# Reading side chains at the interface of a DUF559 minibinder

The starting design is an 83-residue minibinder with an acidic N-terminal loop and two helices, modelled against a bacterial DUF559 domain-containing protein.

Target: MSLRGDSLYFPYNPALVARAKILRKNMTSTERKLWFEYLRQFPLKVYRQRPIDHYIVDFFCPKLKLVIEVDGETHFIDEAQEYDRVRSEILQGYGLKILRFTNDEVLQNFSAVCTSIEENLPF

Starting binder: DDDDDDEYDPMGLDEEEWREMMRIAEAEQAEIDRKVEEAEAAGMSPRQVAAKRAYLNDKALREALAAYEELMRRKREREAREQ

The two are predicted to dock like this:
């Protein structure tokens, strides 16, 4: 399976573009909250449901090489844990930093979530 | 509010191939939504529903990769014959 993308900085598999477009139209309520209340207005460009490698990430800021994800409760599924570990290793191999927040953190501790993301700004 | 959709190149697919990929993705999403609604109606907990949704999304992602590979195989074969 071949990978295509914008040069060598942020490669992605083109097969994921159609799926990513659908996911952007079907964001969870928690993802919508984080996007519309904070990330859409972020000082640097943030993309939603961005294909990277063979994966689609919830939010991506290219200038910061920052992936932001709102994880559901799949963490306690054993197969999901190994898959998520491999996924994280591959994304980090591209030089990407991954911030993960639970749905509860976004819904119940929103300001702390925003602060954690904001700490990655160079200014 | 979908103003960042046009930042993707269409993957080197012609318009009919792109339309087919979109049709597949839309059909899979409709099926995912239906199965999630059935799980909710059957009384599955929110935790169980979230796990089911994640599983269905991963399956759809893998199917999209397979569909793309098949489309590209057919495209390469067609182009080889037209030389």
């Amino acid at each position: 399976m071949s990978l295509r993308g914008d040069s060598l900085y942020f490669p992605y598999n083109p097969a994921l573009v159609a799926r990513a477009k659908i996911l952007r139209k079907n964001m969870t309520s928690t993802e919508r909250k984080l996007w519309f209340e904070y990330l859409r207005q972020f000082p640097l460009k943030v993309y939603r449901q961005r294909p990277i490698d063979h994966y689609i990430v919830d939010f991506f800021c290219p200038k910061l090489k920052l992936v932001i994800e709102v994880d559901g409760e799949t963490h306690f599924i054993d197969e999901a844990q190994e898959y998520d570990r491999v996924r994280s290793e591959i994304l980090q191999g591209y030089g990407l930093k991954i911030l993960r927040f639970t749905n509860d953190e976004v819904l119940q501790n929103f300001s702390a979530v925003c602060t954690s993301i904001e700490e990655n700004l160079p200014f | 509010d979908d103003d960042d959709d046009d930042e993707y190149d269409p993957m080197g697919l012609d318009e009919e191939e792109w339309r087919e990929m979109m049709r597949i993705a839309e059909a899979e999403q409709a099926e995912i939504d239906r199965k999630v609604e059935e799980a909710e109606a059957a009384g599955m907990s929110p935790r169980q529903v979230a796990a089911k949704r994640a599983y269905l999304n991963d399956k759809a992602l893998r199917e999209a990769l397979a569909a793309y590979e098949e489309l590209m195989r057919r495209k390469r074969e067609r182009e080889a014959r037209e030389q």

All structures and binding outcomes here are predictions, with no experimental measurements behind them.

The binder's loop reaches the target's Arg24 and Arg48 through aspartates. Its first helix lies along the target helix bearing Val17, Ala18 and Ile22, with binder Gln29 hydrogen-bonding to target Arg19. Its second helix runs from the target's Glu73 and Thr74, past Leu16 and Ile56, to Pro14 and Ala15. Each mutant is compared with the baseline, the best design up to that point.

## A64M

With A64M, in the binder's second helix, predicted affinity increases. Alanine only grazes target Ala15, whereas methionine reaches target Arg19, and binder Leu61 picks up contact with target Tyr55. Arginine has a hydrocarbon stem beneath its charged tip, a plausible resting place for a flexible, nonpolar side chain. Met64 joins the baseline.

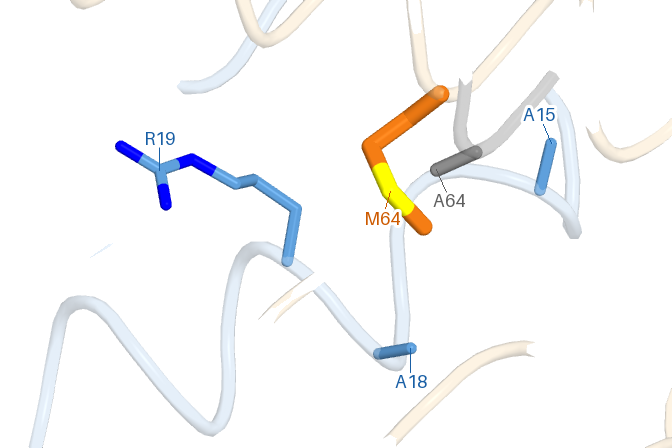
A64M near target Ala15, Ala18 and Arg19, with the old side chain gray, the new one orange and target residues blue. The close-ups each come from a single predicted structure, whose polar contacts are dashed; the text follows the consensus of the predictions, so the two can differ.

## L61F

One turn back along that helix, L61F brings a large predicted loss. Leucine nestles among the target's Leu16, Tyr55 and Ile56, but the phenylalanine mutant cannot be placed reliably on the target. A rigid ring may be too bulky for this space. Leu61 stays.

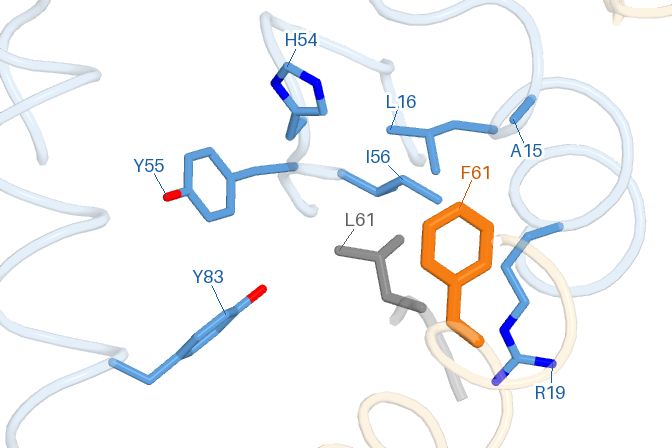
L61F laid onto the earlier pose, with target residues including Leu16, Tyr55 and Ile56.

## E28F, A54S and L61F

This combination is expected to be a much weaker binder. In the baseline, binder Glu28 skims target Arg19 and binder Ala54 skims target Asp71; the mutant has no dependable pose to compare. L61F alone already causes a large predicted loss, so little can be learned about its companions. None is kept.

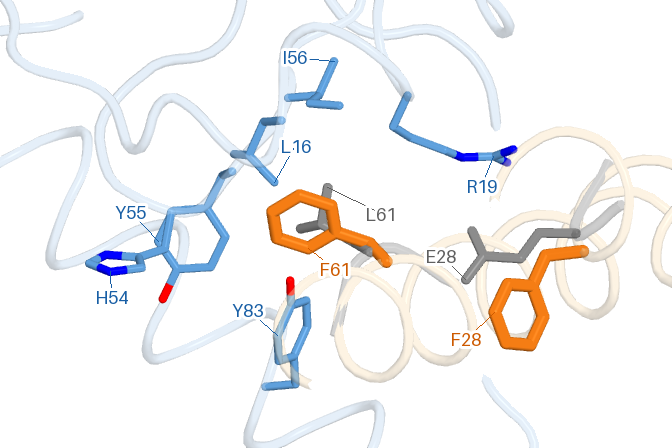
L61F and E28F laid onto the earlier pose, with target residues including Leu16, Arg19 and Ile56.

## E7L and E28Q

Together, E7L in the loop and E28Q in the first helix have a positive predicted effect. Binder Glu7 has no lasting partner, while leucine settles against the target's Val17, Pro51 and Arg24. Position 28 brushes target Arg19 both before and after.

The loop's salt bridges also shift: binder Asp3 pairs with target Lys45 and Arg48, and binder Asp4 with target Arg24, as Asp2 and Asp5 let go. The new hydrophobic contact is an appealing explanation, though neither substitution is tested alone. Both are carried forward.

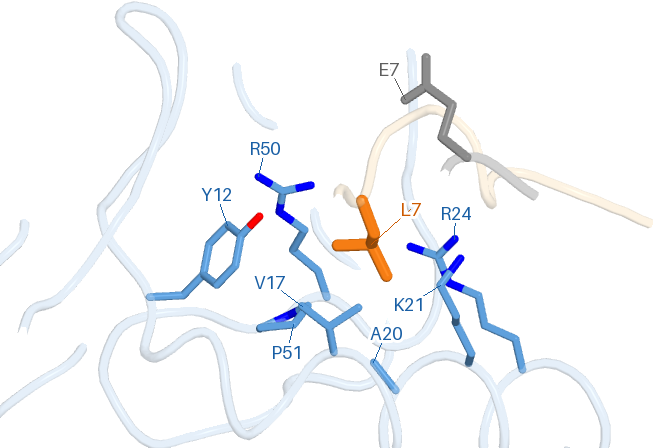
E7L, with the old binder laid onto the new pose, near target Val17, Arg24 and Pro51.

## A25G

Predicted affinity decreases with A25G. The alanine methyl on the binder's first helix rests against target Ala18 and Ile22, and glycine leaves only faint contact with Arg19 and Ile22. Binder Pro10 also loses target Pro14, and binder Met64 loses target Arg19. Removing the methyl probably loosens a close fit, and glycine tends to destabilize helices. Ala25 remains.

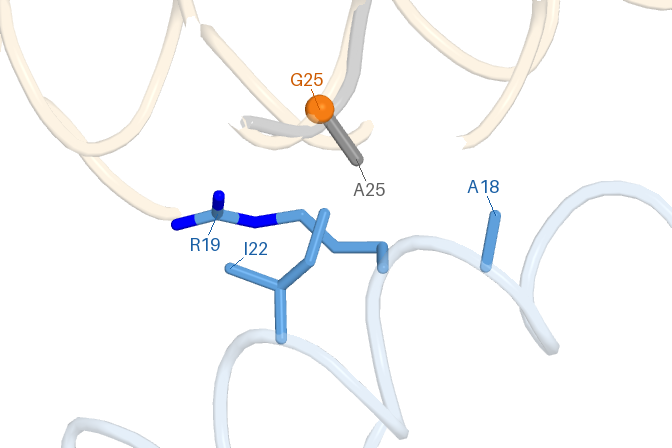
A25G beside target Ala18, Arg19 and Ile22.

## E69F

E69F, in the second helix, gives a predicted loss. Glutamate makes no persistent target contact, and phenylalanine just brushes target Asn13. Elsewhere, binder Asp6 gains a hydrogen bond to target Tyr47, while binder Trp18 loses target Lys21. These contacts offer no clear explanation, though the ring appears to find little to bury itself against. Glu69 is retained.

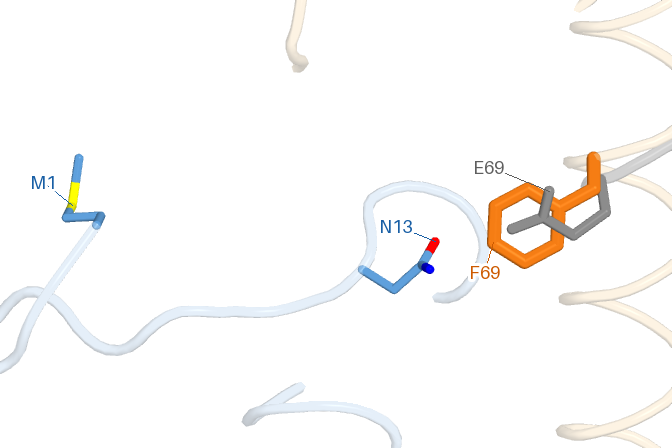
E69F with target Met1 and Asn13.

## D6N and R53K

For D6N with R53K, the predicted effect is negative. Binder Asp6 forms salt bridges with target Arg24 and Arg50 and lies against target Tyr47; neutral asparagine holds none of these. Arginine and lysine at binder position 53 both touch target Thr28 only lightly. Binder Asp58 gains a hydrogen bond to target Tyr83, and binder Ala51 loses target Phe76. The missing loop charge is the likelier cause, but the pair leaves that unproven. Both are dropped.

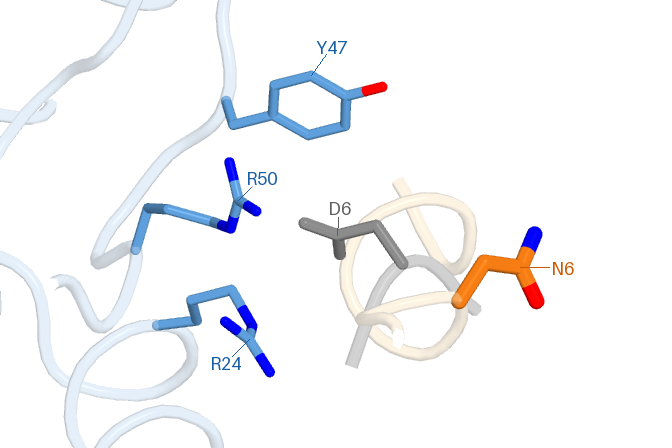
D6N among target Arg24, Tyr47 and Arg50.

## Q29L

Q29L produces a large predicted loss. Glutamine, on the binder's first helix, hydrogen-bonds to target Arg19 while lying against Ile22 and Asn26. With leucine, the binder's position becomes uncertain. Leucine offers nonpolar surface but cannot accept a hydrogen bond, which suggests that the amide helps locate this helix. The baseline keeps Gln29.

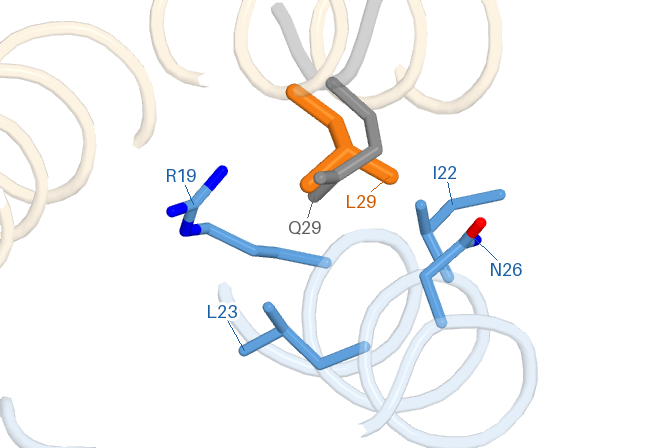
Q29L with target Arg19, Ile22, Leu23 and Asn26.

## L61W

Predicted affinity decreases sharply with L61W. Tryptophan retains leucine's contacts with target Leu16 and Tyr55 and adds contact and a hydrogen bond with Tyr83, but loses Ile56. Further away, binder Leu7 and Arg47 gain packing, while binder Asp3 loses its bridge to target Lys45 and binder Ala51 leaves target Phe76. As with phenylalanine, the ring may be too big to seat properly, despite the new hydrogen bond. It is not adopted.

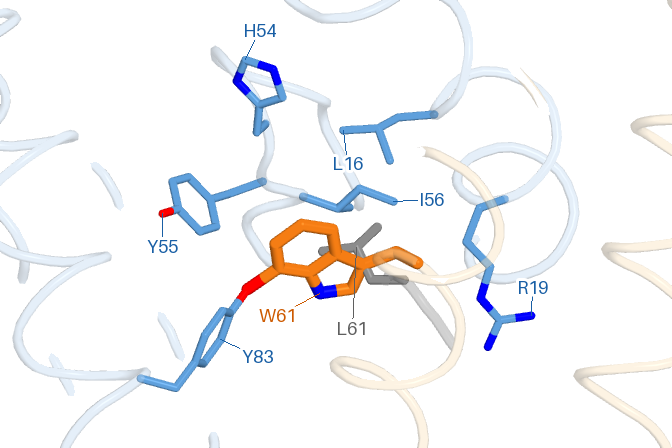
L61W with target residues including Leu16, Tyr55, Ile56 and Tyr83.

## L61E

At the same position, L61E yields a predicted gain. Glutamate preserves leucine's contacts with target Leu16, Tyr55 and Ile56, and adds hydrogen bonds to the Ile56 backbone and to Tyr83. Binder Ala60 also comes up against target Arg19.

The site seems to suit a slim side chain with a polar tip. Glutamate's stem can fill the nonpolar part while its carboxylate finds donors, without the bulk of either aromatic ring. Glu61 enters the baseline.

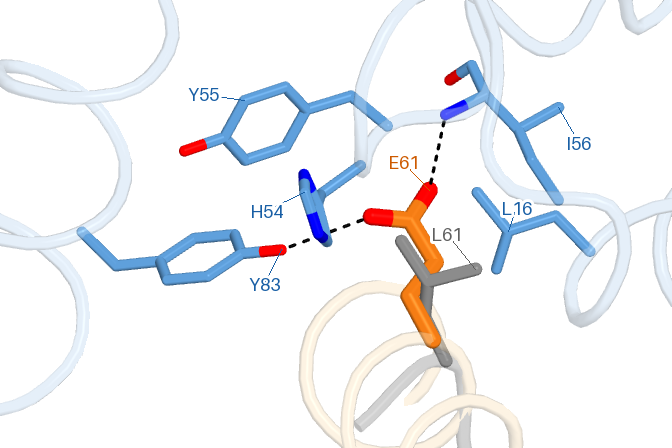
L61E among target Leu16, His54, Tyr55, Ile56 and Tyr83.

## D58A

D58A leaves predicted affinity essentially unchanged. Aspartate and alanine on the second helix both lie against target Tyr83, so the carboxylate appears dispensable. Binder Arg62 loses contact with that tyrosine and binder Asp4 loses its bridge to target Arg24, at no evident cost. The baseline stands.

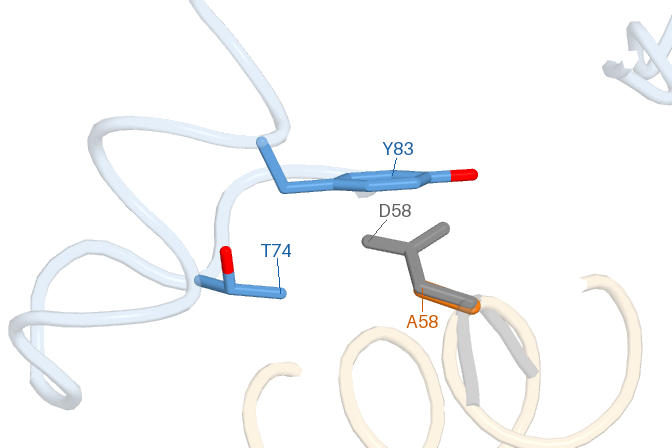
D58A near target Thr74 and Tyr83.

## D5E

The predicted effect of D5E is neutral. Neither acid at this loop position holds on to the target, so a longer side chain with the same charge presumably has little to alter. Asp5 stays.

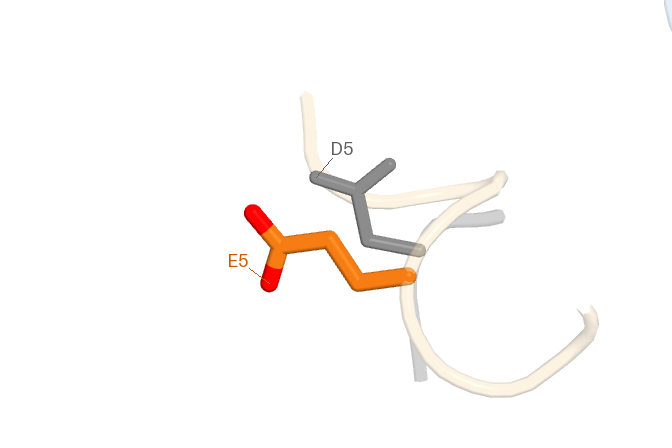
D5E, with no target residue close enough to be drawn.

## D3E and P10S

These loop substitutions make no appreciable difference to predicted affinity. Binder Asp3 bridges to target Arg48, whereas glutamate merely grazes target Tyr47. Neither proline nor serine at position 10 has a stable partner here. The bridge from binder Arg47 to target Glu73 also disappears, suggesting that some salt bridges contribute little individually. Neither substitution is kept.

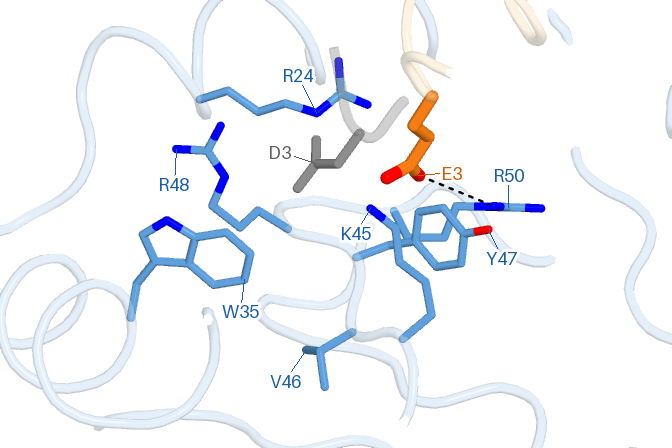
D3E with target residues including Lys45, Tyr47 and Arg48.

## Y8P, M22Y and D58A

The mutant carrying all three is expected to be a stronger binder. In the first helix, Met22 contacts target Ala18 and Ile22; tyrosine keeps Ala18 and trades Ile22 for Lys21, which it both leans against and hydrogen-bonds to. In the loop, Tyr8 lightly touches target Tyr12 and Val17, and proline just Val17, while binder Pro10 gains contact with that valine. Position 58 still meets target Tyr83, though binder Arg62 again leaves it.

Since D58A alone is neutral, the predicted gain probably involves the other substitutions. Tyrosine suits lysine's nonpolar stem and polar tip, and proline may stiffen the loop, but their contributions cannot be separated. All three are carried forward.

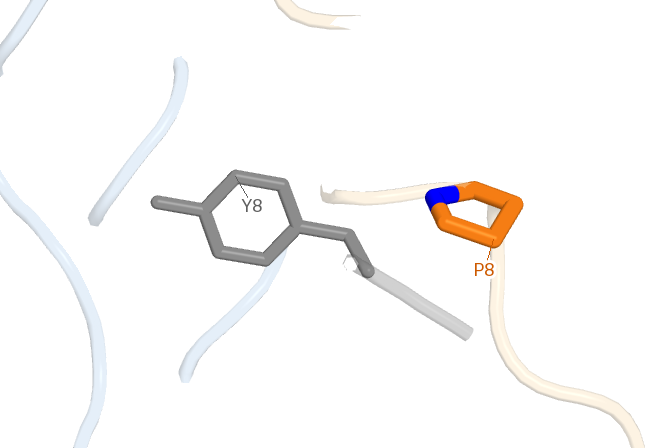
Y8P, with the old binder laid onto the new pose and no target residue close enough to be drawn.

## M64L and L65T

This pair in the second helix has a strongly negative predicted effect. Leucine at 64 still contacts target Arg19, as methionine does. Threonine at 65, however, exchanges leucine's packing against target Asn13, Leu16 and His54 for a hydrogen bond to Asn13. Binder Ala25, Ala50 and Ala54 also lose contacts, although binder Asp6 gains a bridge to target Lys45. Lost nonpolar coverage at 65 is a plausible cause, but M64L may contribute. The baseline keeps Met64 and Leu65.

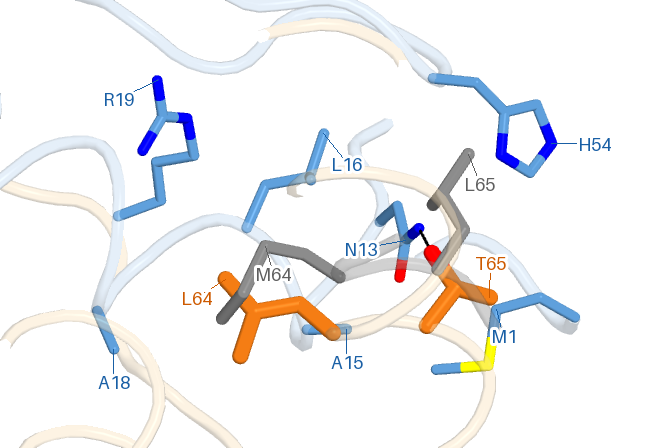
L65T and M64L with target residues including Asn13, Leu16, Arg19 and His54.

## Q48E

Predicted affinity holds about steady with Q48E. Glutamine, on the binder's second helix, rests against target Phe76, while glutamate makes no sustained contact. That interaction seems to add little, and Gln48 remains.

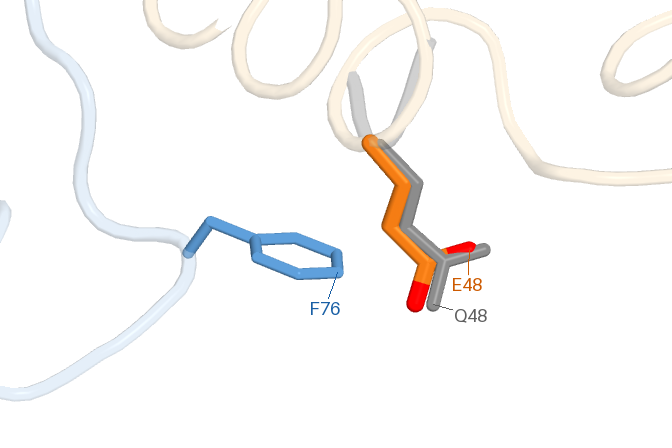
Q48E beside target Phe76.

## M21Q

M21Q brings neither a clear predicted gain nor a loss. Methionine on the first helix contacts target Ala15, whereas glutamine only skims Ala18. Binder Tyr22 loses its packing against target Ala18 and Lys21, but binder Trp18 gains contact with Lys21, perhaps compensating. The baseline is unchanged.

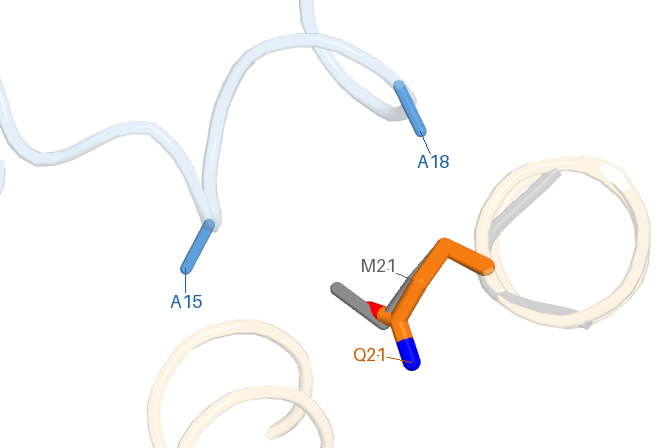
M21Q near target Ala15 and Ala18.

## The resulting design

The best design overall carries E7L, Y8P, M22Y, E28Q, D58A, L61E and A64M. It is expected to be a much stronger binder than the start, and its interface is predicted with confidence.

Final binder: DDDDDDLPDPMGLDEEEWREMYRIAEAQQAEIDRKVEEAEAAGMSPRQVAAKRAYLNAKAEREMLAAYEELMRRKREREAREQ

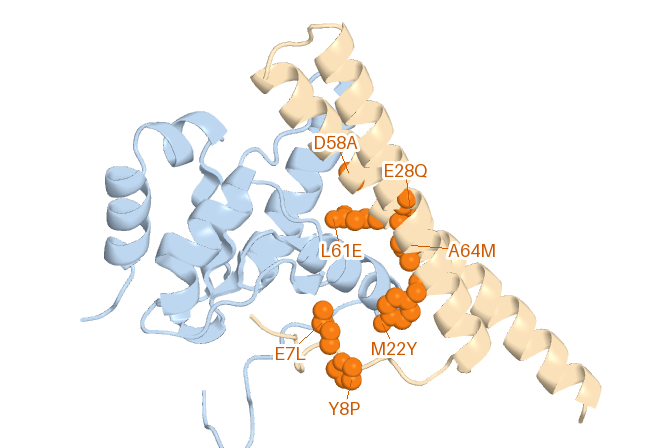
The final complex, with the target pale blue, the binder pale orange and side chains that differ from the start as orange spheres.

## What this target wants

Around target Arg19, the predictions favor a hydrogen-bond acceptor, binder Gln29, and a long nonpolar neighbor, Met64, with Ala25 supplying a snug methyl nearby. At binder position 61 they favor glutamate, which fits against target Leu16, Tyr55 and Ile56 while hydrogen-bonding to the Ile56 backbone and Tyr83.

Evidence from combined substitutions is less direct. It points to leucine at binder position 65 covering target Leu16 and His54, leucine at 7 against target Val17 and Pro51, an acid at 6 facing target Arg24 and Arg50, and tyrosine at 22 beside target Lys21. Binder positions 5, 21, 48 and 58 tolerate the alternatives tried.

The predictions disfavor aromatic rings at binder position 61, phenylalanine at 69, glycine at 25 and leucine at 29. Neutralizing Asp6 or shortening Leu65 also looks risky. Added hydrogen bonds seem to help where the side chain also keeps a close fit to the target.